Substitutions in a minibinder against a bacterial histidine kinase

Target, a histidine kinase from Thalassorhabdomicrobium marinisediminis (possibly one domain of it): MQFSGKVEFGKLQNALDKMHFAITISNLSAPDQPLVYFNPAFQTLTGATAEHLGQNCRFLQGDTENDAARAEIRTALTEKRPTLVVLKNVHQQSGELFHNLLMLEHVGVYENAPELAVGTQFGLLPEELNDMDLPDGQVRHSVVAQVADTILRTRLQRRRIASDTAVRLLQSWSIMAAQPGPA

Starting binder, 68 residues: SDELYRQFKTIIAFFRPLVEESGNEKLEKKFRKFLRDFDEQGPTPDTYKSLKKLFDDILDVVFNGDDD

In silico complex, binder last:
Amino acid sequence: MQFSGKVEFGKLQNALDKMHFAITISNLSAPDQPLVYFNPAFQTLTGATAEHLGQNCRFLQGDTENDAARAEIRTALTEKRPTLVVLKNVHQQSGELFHNLLMLEHVGVYENAPELAVGTQFGLLPEELNDMDLPDGQVRHSVVAQVADTILRTRLQRRRIASDTAVRLLQSWSIMAAQPGPA
Amino acid sequence: SDELYRQFKTIIAFFRPLVEESGNEKLEKKFRKFLRDFDEQGPTPDTYKSLKKLFDDILDVVFNGDDD
Repeated sequence: MQFSGKVEFGKLQNALDKMHFAITISNLSAPDQPLVYFNPAFQTLTGATAEHLGQNCRFLQGDTENDAARAEIRTALTEKRPTLVVLKNVHQQSGELFHNLLMLEHVGVYENAPELAVGTQFGLLPEELNDMDLPDGQVRHSVVAQVADTILRTRLQRRRIASDTAVRLLQSWSIMAAQPGPA
Repeated sequence: SDELYRQFKTIIAFFRPLVEESGNEKLEKKFRKFLRDFDEQGPTPDTYKSLKKLFDDILDVVFNGDDD
């Protein structure tokens, strides 16, 4: 999927396009943190189309309740730390509800590079939701994070490793997008 | 600059498993040559240019090429 706006990834985009798990990149330096990139796997997972480039990812939420997860995302981005959340999303073509395990990473600002949020997403199985103990209106992030981390060490281990690779490539790209440092 | 040196070391640590897991002898030789040049020169305009080229080569071999 082509980037909208001012961020160009060069050959890295081809690598991200070929990855078998959903990747999003949002520009944290722009108002309302718009999506500047997502790959084909994200389109398959969510039903997103090119019309969703330039929008905040909230378009996936519809009328679903994600208050605890959204609060954690805001806090993690403010603190510039990684986080894991589970979001209840609506597939943009079928209208079906699904649970999206989001690994969110912050990629810092270097000269000539915008501040970015990198999300990798995985659909949860119904039985995995039972393990998260989601009481009425009282979603505890620490419990969700613990169960999500277990899933990422078991069923999703290979995809977690590939997600770590994508984040490292983007971090390397961000460092190298800075002005040549050595005089 | 100690910060620029640490940044190079961080990127090198990211590149190493990608190069090793590729099984591509040509890429491995390029990586080893870069490491020798970096050990001798540190972060210079020449080693920075080489690092960027190595990044592109890794992308070509690991994600885009058939040269495994």

The site comprised two largely helical stretches of the target, K11 to M19 and T165 to M176, and nearby loops. The binder's first helix laid Q7, I11 and F14 against target R168, S172 and I175. From its third helix, Y48, L51, K52 and F55 surrounded target M176, L59 and F63 reached target L169, and D60 formed a salt bridge with target K11. All structures and binding effects here came from computation, not measurement.

Trial 1. With F15→H, L18→E, P43→K and K52→R, predicted binding stayed about level. Binder H15, unlike the phenylalanine, packed against target R168 and L169 and hydrogen-bonded to S172. Binder R52 exchanged packing on target M176 for a bond to its backbone, while E18 and K43 contributed little contact. Binder F63 lost target M19, so gains and losses may have cancelled. The starting design was kept.

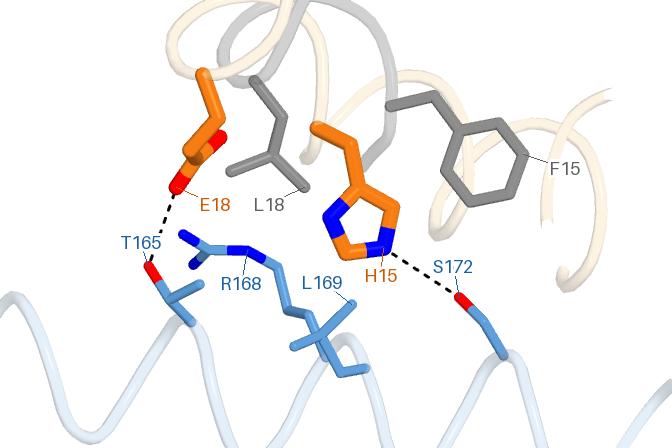
F15→H and L18→E with target T165, R168, L169 and S172; old side chains are gray, new ones orange and target residues blue. Each close-up shows one of several predicted models, with close polar atoms joined by dashes; the discussion ignores those that don't recur across predictions.

Trial 2. Carrying Q7→D, I11→V and P17→V, the binder was predicted to bind better. The smaller D7 and V11 preserved packing on target I175, and V11 also kept target S172. Binder Y48 gained a hydrogen bond to the backbone of target Q179. V17 made no lasting contact, but removing a proline may have steadied the first helix. This became the best design so far.

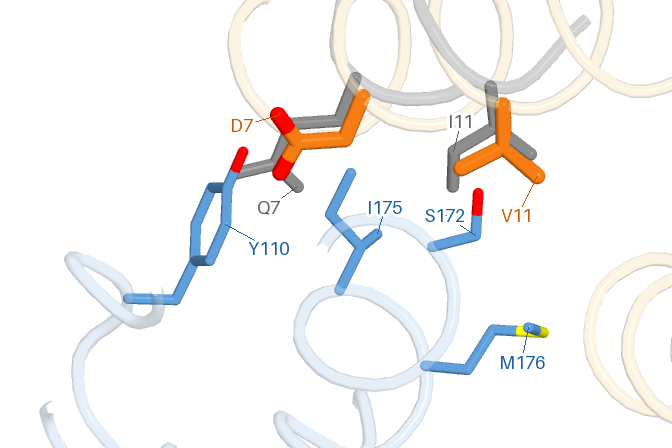
I11→V and Q7→D with target Y110, S172, I175 and M176.

Trial 3. The outcome of E3→D, L51→I and F63→M was a large predicted loss, and no reliable complex emerged. Binder E3 had only grazed target Y110, but L51 had rested on target M176, and F63 had spanned target A15, M19, T165 and L169. A flexible methionine may have filled that patch less well than the ring, though the effects could not be separated. The set was dropped.

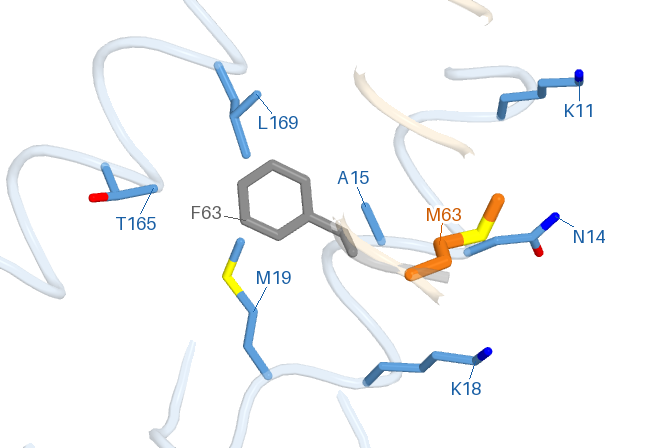
F63→M with target K11, N14, A15, K18, M19, T165 and L169.

Trial 4. With L51→M, F63→I and N64→L, predicted binding fell sharply. Binder M51 still met target M176, but in a shifted pose I63 lay against target K11, N14, A15 and K18, abandoning M19, T165 and L169. Binder L64 lost the asparagine's hydrogen bonds. Position 63 no longer bridged the two target stretches, a plausible cause, and nothing was kept.

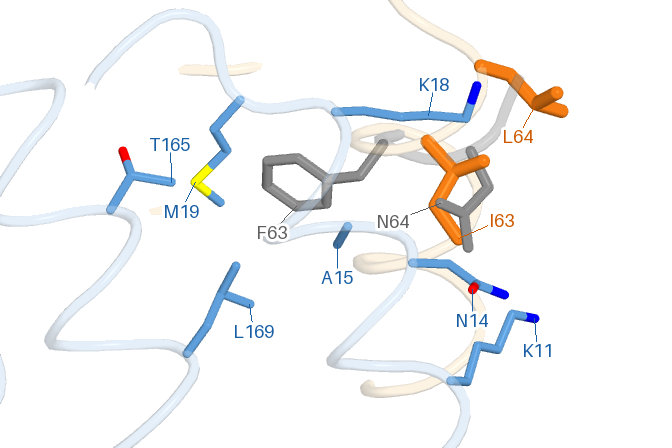
F63→I and N64→L with target K11, N14, A15, K18, M19, T165 and L169.

Trial 5. Carrying E3→D, D7→M and L59→F, the binder was predicted to bind far more weakly than the best design so far. Its placement was too uncertain to read new contacts. Binder D7 had touched target I175, and L59 had fitted against target K11 and L12, where a phenyl ring may have been too bulky. All three were discarded.

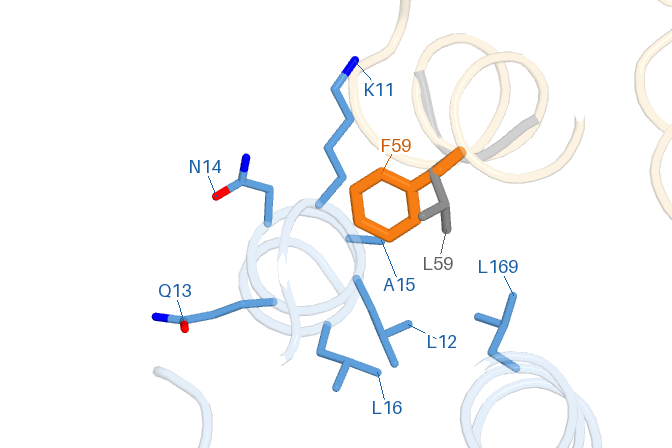
L59→F, overlaid on the earlier pose, with target K11, L12, Q13, N14, A15, L16 and L169.

Trial 6. For L4→F, F14→D, P45→E and F55→Y, the computed outcome was a large loss. New contacts did form: binder F4 reached the target's Q179 loop, D14 traded ring packing for a salt bridge to target R168, and Y55 hydrogen-bonded to the backbone of target L169. E45 stayed peripheral. However, the pose shifted, binder Y48 and K52 left target M176, and binder E3 approached the like-charged target E111. These costs apparently dominated, and the variant was set aside.

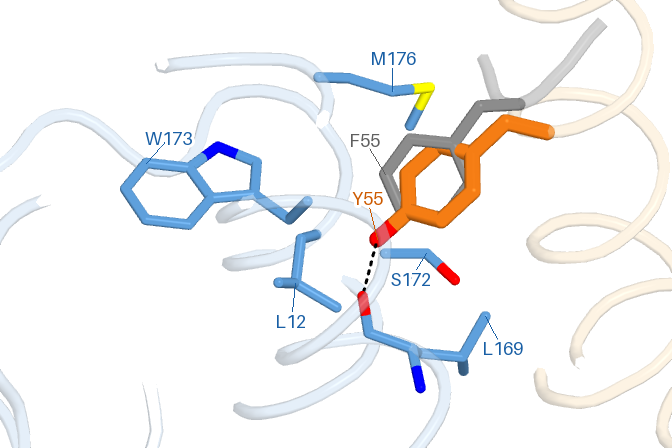
F55→Y with target L12, L169, S172, W173 and M176.

Trial 7. With L4→I, A13→K, F55→K and N64→Y, predicted binding dropped steeply, leaving no trustworthy pose. Binder positions 4 and 13 had been peripheral, whereas N64 had hydrogen-bonded to the backbone of target A15. F55 had sat among target L169, W173 and M176, so a charge in that nonpolar patch was the likeliest culprit. None was retained.

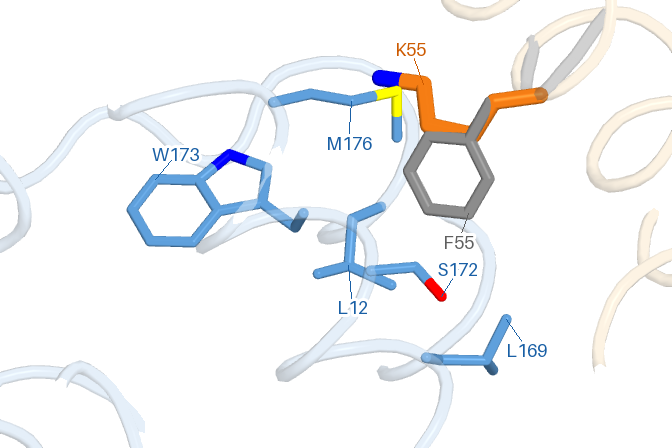
F55→K, overlaid on the earlier pose, with target L12, L169, S172, W173 and M176.

Trial 8. Carrying F14→V, K52→M, D60→Q and F63→L, the binder was much impaired in predicted binding and could not be placed reliably. Binder F14 and F63 had both covered target L169, and K52 had touched target M176. Shrinking both rings while removing the charge that paired with target K11 probably cost too much. The set was rejected.

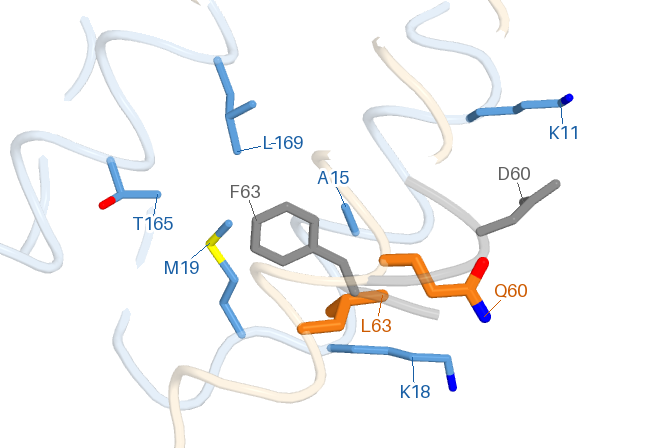
F63→L and D60→Q with target K11, A15, K18, M19, T165 and L169.

Trial 9. The outcome of E3→L, F14→L, L51→K and D60→W was a severe predicted loss, again without a dependable complex. Beyond replacing the ring that had lain on target R168 and L169, the set put a charge where binder L51 had met target M176 and removed the acid facing target K11. Either mismatch could have mattered, and nothing was carried forward.

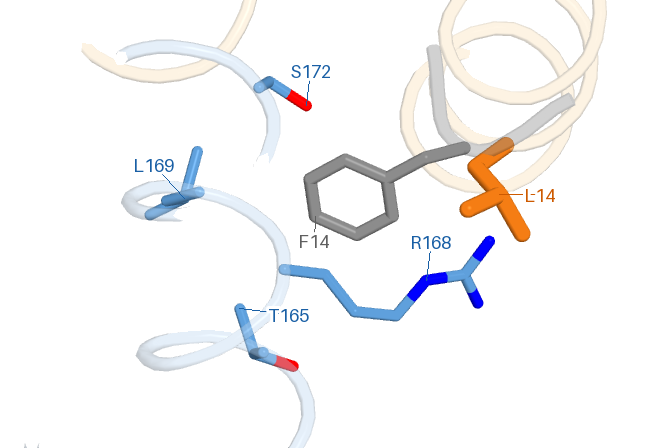
F14→L, overlaid on the earlier pose, with target T165, R168, L169 and S172.

Trial 10. With F8→W, Y48→F and F55→Y, predicted binding rose. Binder W8 just reached target Q179. F48 gave up the tyrosine's hydrogen bonds but still packed on target M176 and Q179. Y55 kept target W173 and M176 and added a bond to the backbone of target L169. That bond had also formed in trial 6, so its value perhaps depended on the surrounding packing staying intact. This became the best design so far.

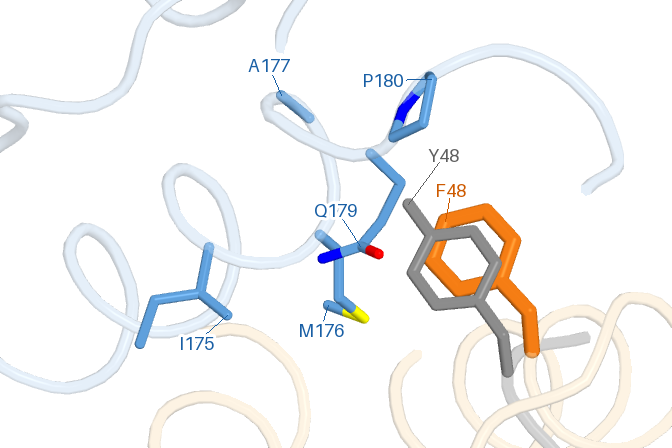
Y48→F with target I175, M176, A177, Q179 and P180.

Trial 11. Carrying F15→I, F48→Y and L59→Q, the binder was predicted to bind far worse, with no credible pose. Binder F15 had only brushed the target, and tyrosine at 48 had been accommodated earlier. Suspicion therefore fell mainly on the polar Q59, which replaced a leucine packed against target K11, L12 and L169. The substitutions were dropped.

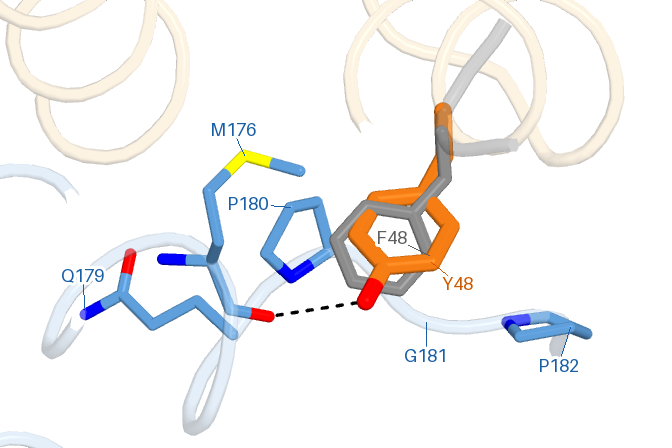
F48→Y with target M176, Q179, P180, G181 and P182.

Trial 12. For F15→T, F63→K and N64→E, the predicted outcome was a heavy loss, and the model found no convincing placement. Binder F15 and N64 had been making only faint contact. F63, however, had covered the largely nonpolar patch of target A15, M19, T165 and L169, which probably suited lysine poorly. None was kept.

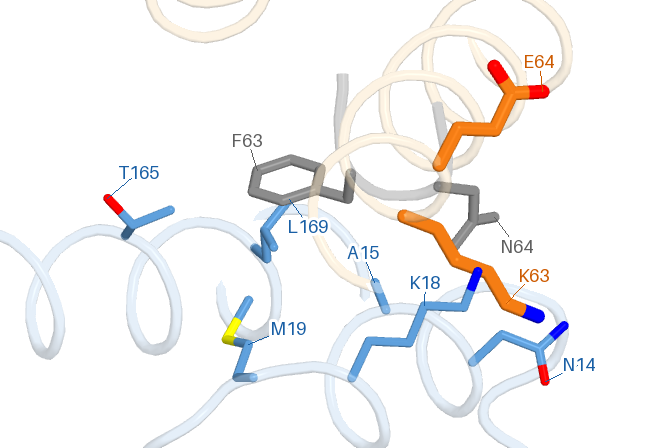
F63→K and N64→E, overlaid on the earlier pose, with target N14, A15, K18, M19, T165 and L169.

Trial 13. With E21→Q and D66→K, predicted binding went up. Neither binder position held a steady contact before or after, although binder W8 gained a hydrogen bond to target Q179. The reduced negative charge may have helped, but the contacts did not really explain the result. This became the best design so far.

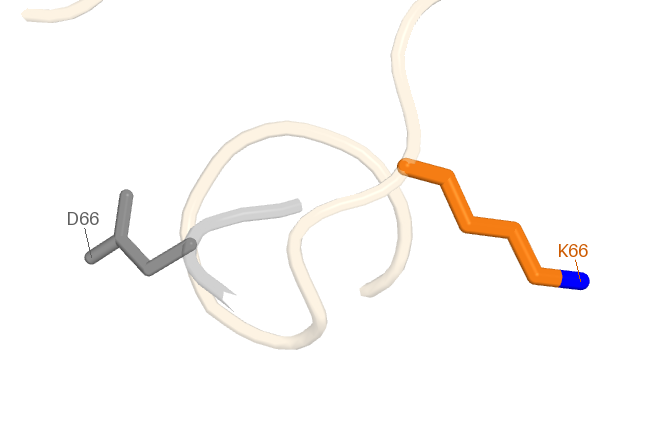
D66→K, with the old binder overlaid on the new pose and no target residue near enough to draw.

Trial 14. Carrying Q21→E, K52→V and Y55→F, the binder was weaker in predicted binding. It adopted a different pose: binder E21 paired with target R158, V52 moved from target M176 to K11 and L12, and F55 settled around target A15, M19 and L169. Losing the tyrosine's backbone hydrogen bond may have loosened the original placement, though that substitution was not tested alone. The variant was discarded.

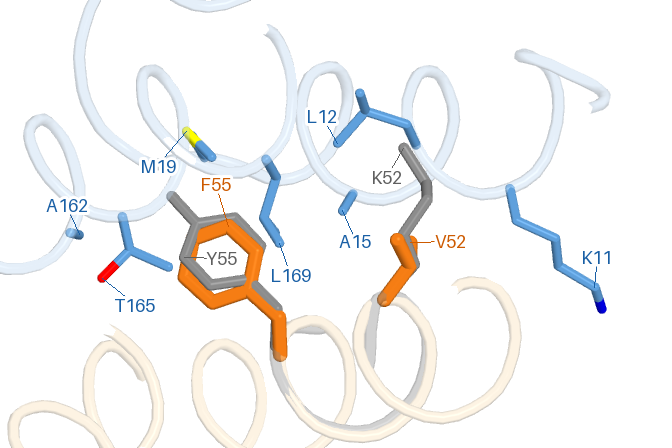
Y55→F and K52→V, with the old binder overlaid on the new pose, beside target K11, L12, A15, M19, A162, T165 and L169.

Trial 15. The outcome of L4→M, F14→S, F48→L and N64→W was essentially no change in predicted binding. Binder M4 loosened its contact with target Q179, L48 lost target M176, and W64 made no steady contact. In the shifted pose, binder S14 hydrogen-bonded to target R168, while binder T10, V17 and L18 gained packing, perhaps in compensation. The best design so far stood.

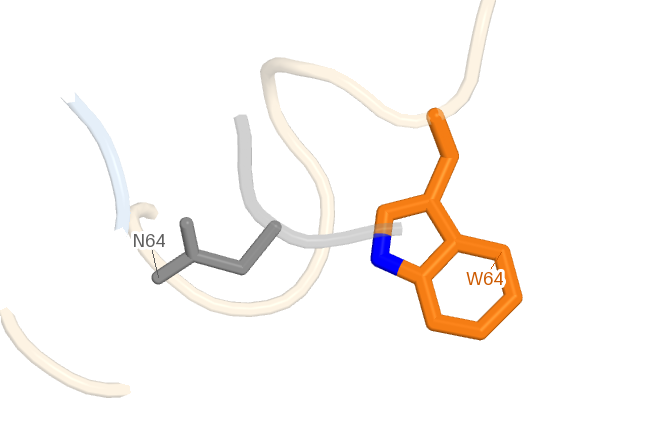
N64→W, with the old binder overlaid on the new pose and no target residue near enough to draw.

Trial 16. With F14→N, L18→F, D37→R and D68→N, predicted binding increased. Binder N14 replaced ring packing with hydrogen bonds to target R168, Q171 and S172. Binder F18, where leucine had scarcely reached, packed on target T165, R168 and L169. R37 and N68 stayed out of contact. The new ring plausibly took over the nonpolar role of position 14, freeing it for polar partners. All four were kept.

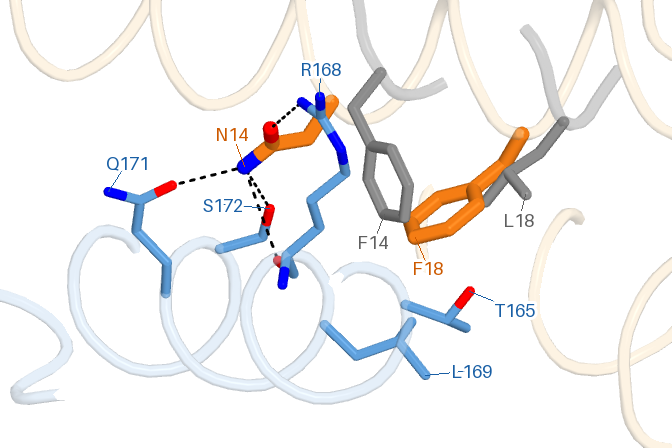
F14→N and L18→F with target T165, R168, L169, Q171 and S172.

The best design overall combined trials 2, 10, 13 and 16. It had a confidently modelled interface and was predicted to bind far better than the start.

Final binder: SDELYRDWKTVIANFRVFVEQSGNEKLEKKFRKFLRRFDEQGPTPDTFKSLKKLYDDILDVVFNGKDN

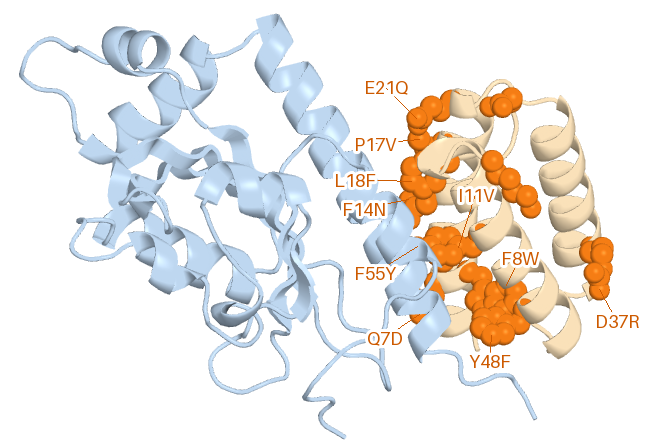
The whole final complex, with the target pale blue, the binder pale orange and side chains that differ from the start as orange spheres.

Because substitutions always came in groups, the preferences at single positions remained inferences. On the binder's third helix, the predictions favored phenylalanine at 63 across target A15, M19, T165 and L169, leucine at 59 against target K11 and L12, and aspartate at 60 paired with target K11. Around target M176 they favored leucine at 51 and aromatic rings at 48 and 55, with tyrosine at 55 also bonding to the backbone of target L169.

On the first helix, they favored compact side chains at 7 and 11 against target I175, and a neutral hydrogen-bonding residue at 14 facing target R168, Q171 and S172, accompanied by phenylalanine at 18 over target L169. They argued against lysine at binder positions 51, 55 or 63, against a polar or bulkier residue at 59, and against giving up the acid at 60 or the ring at 63.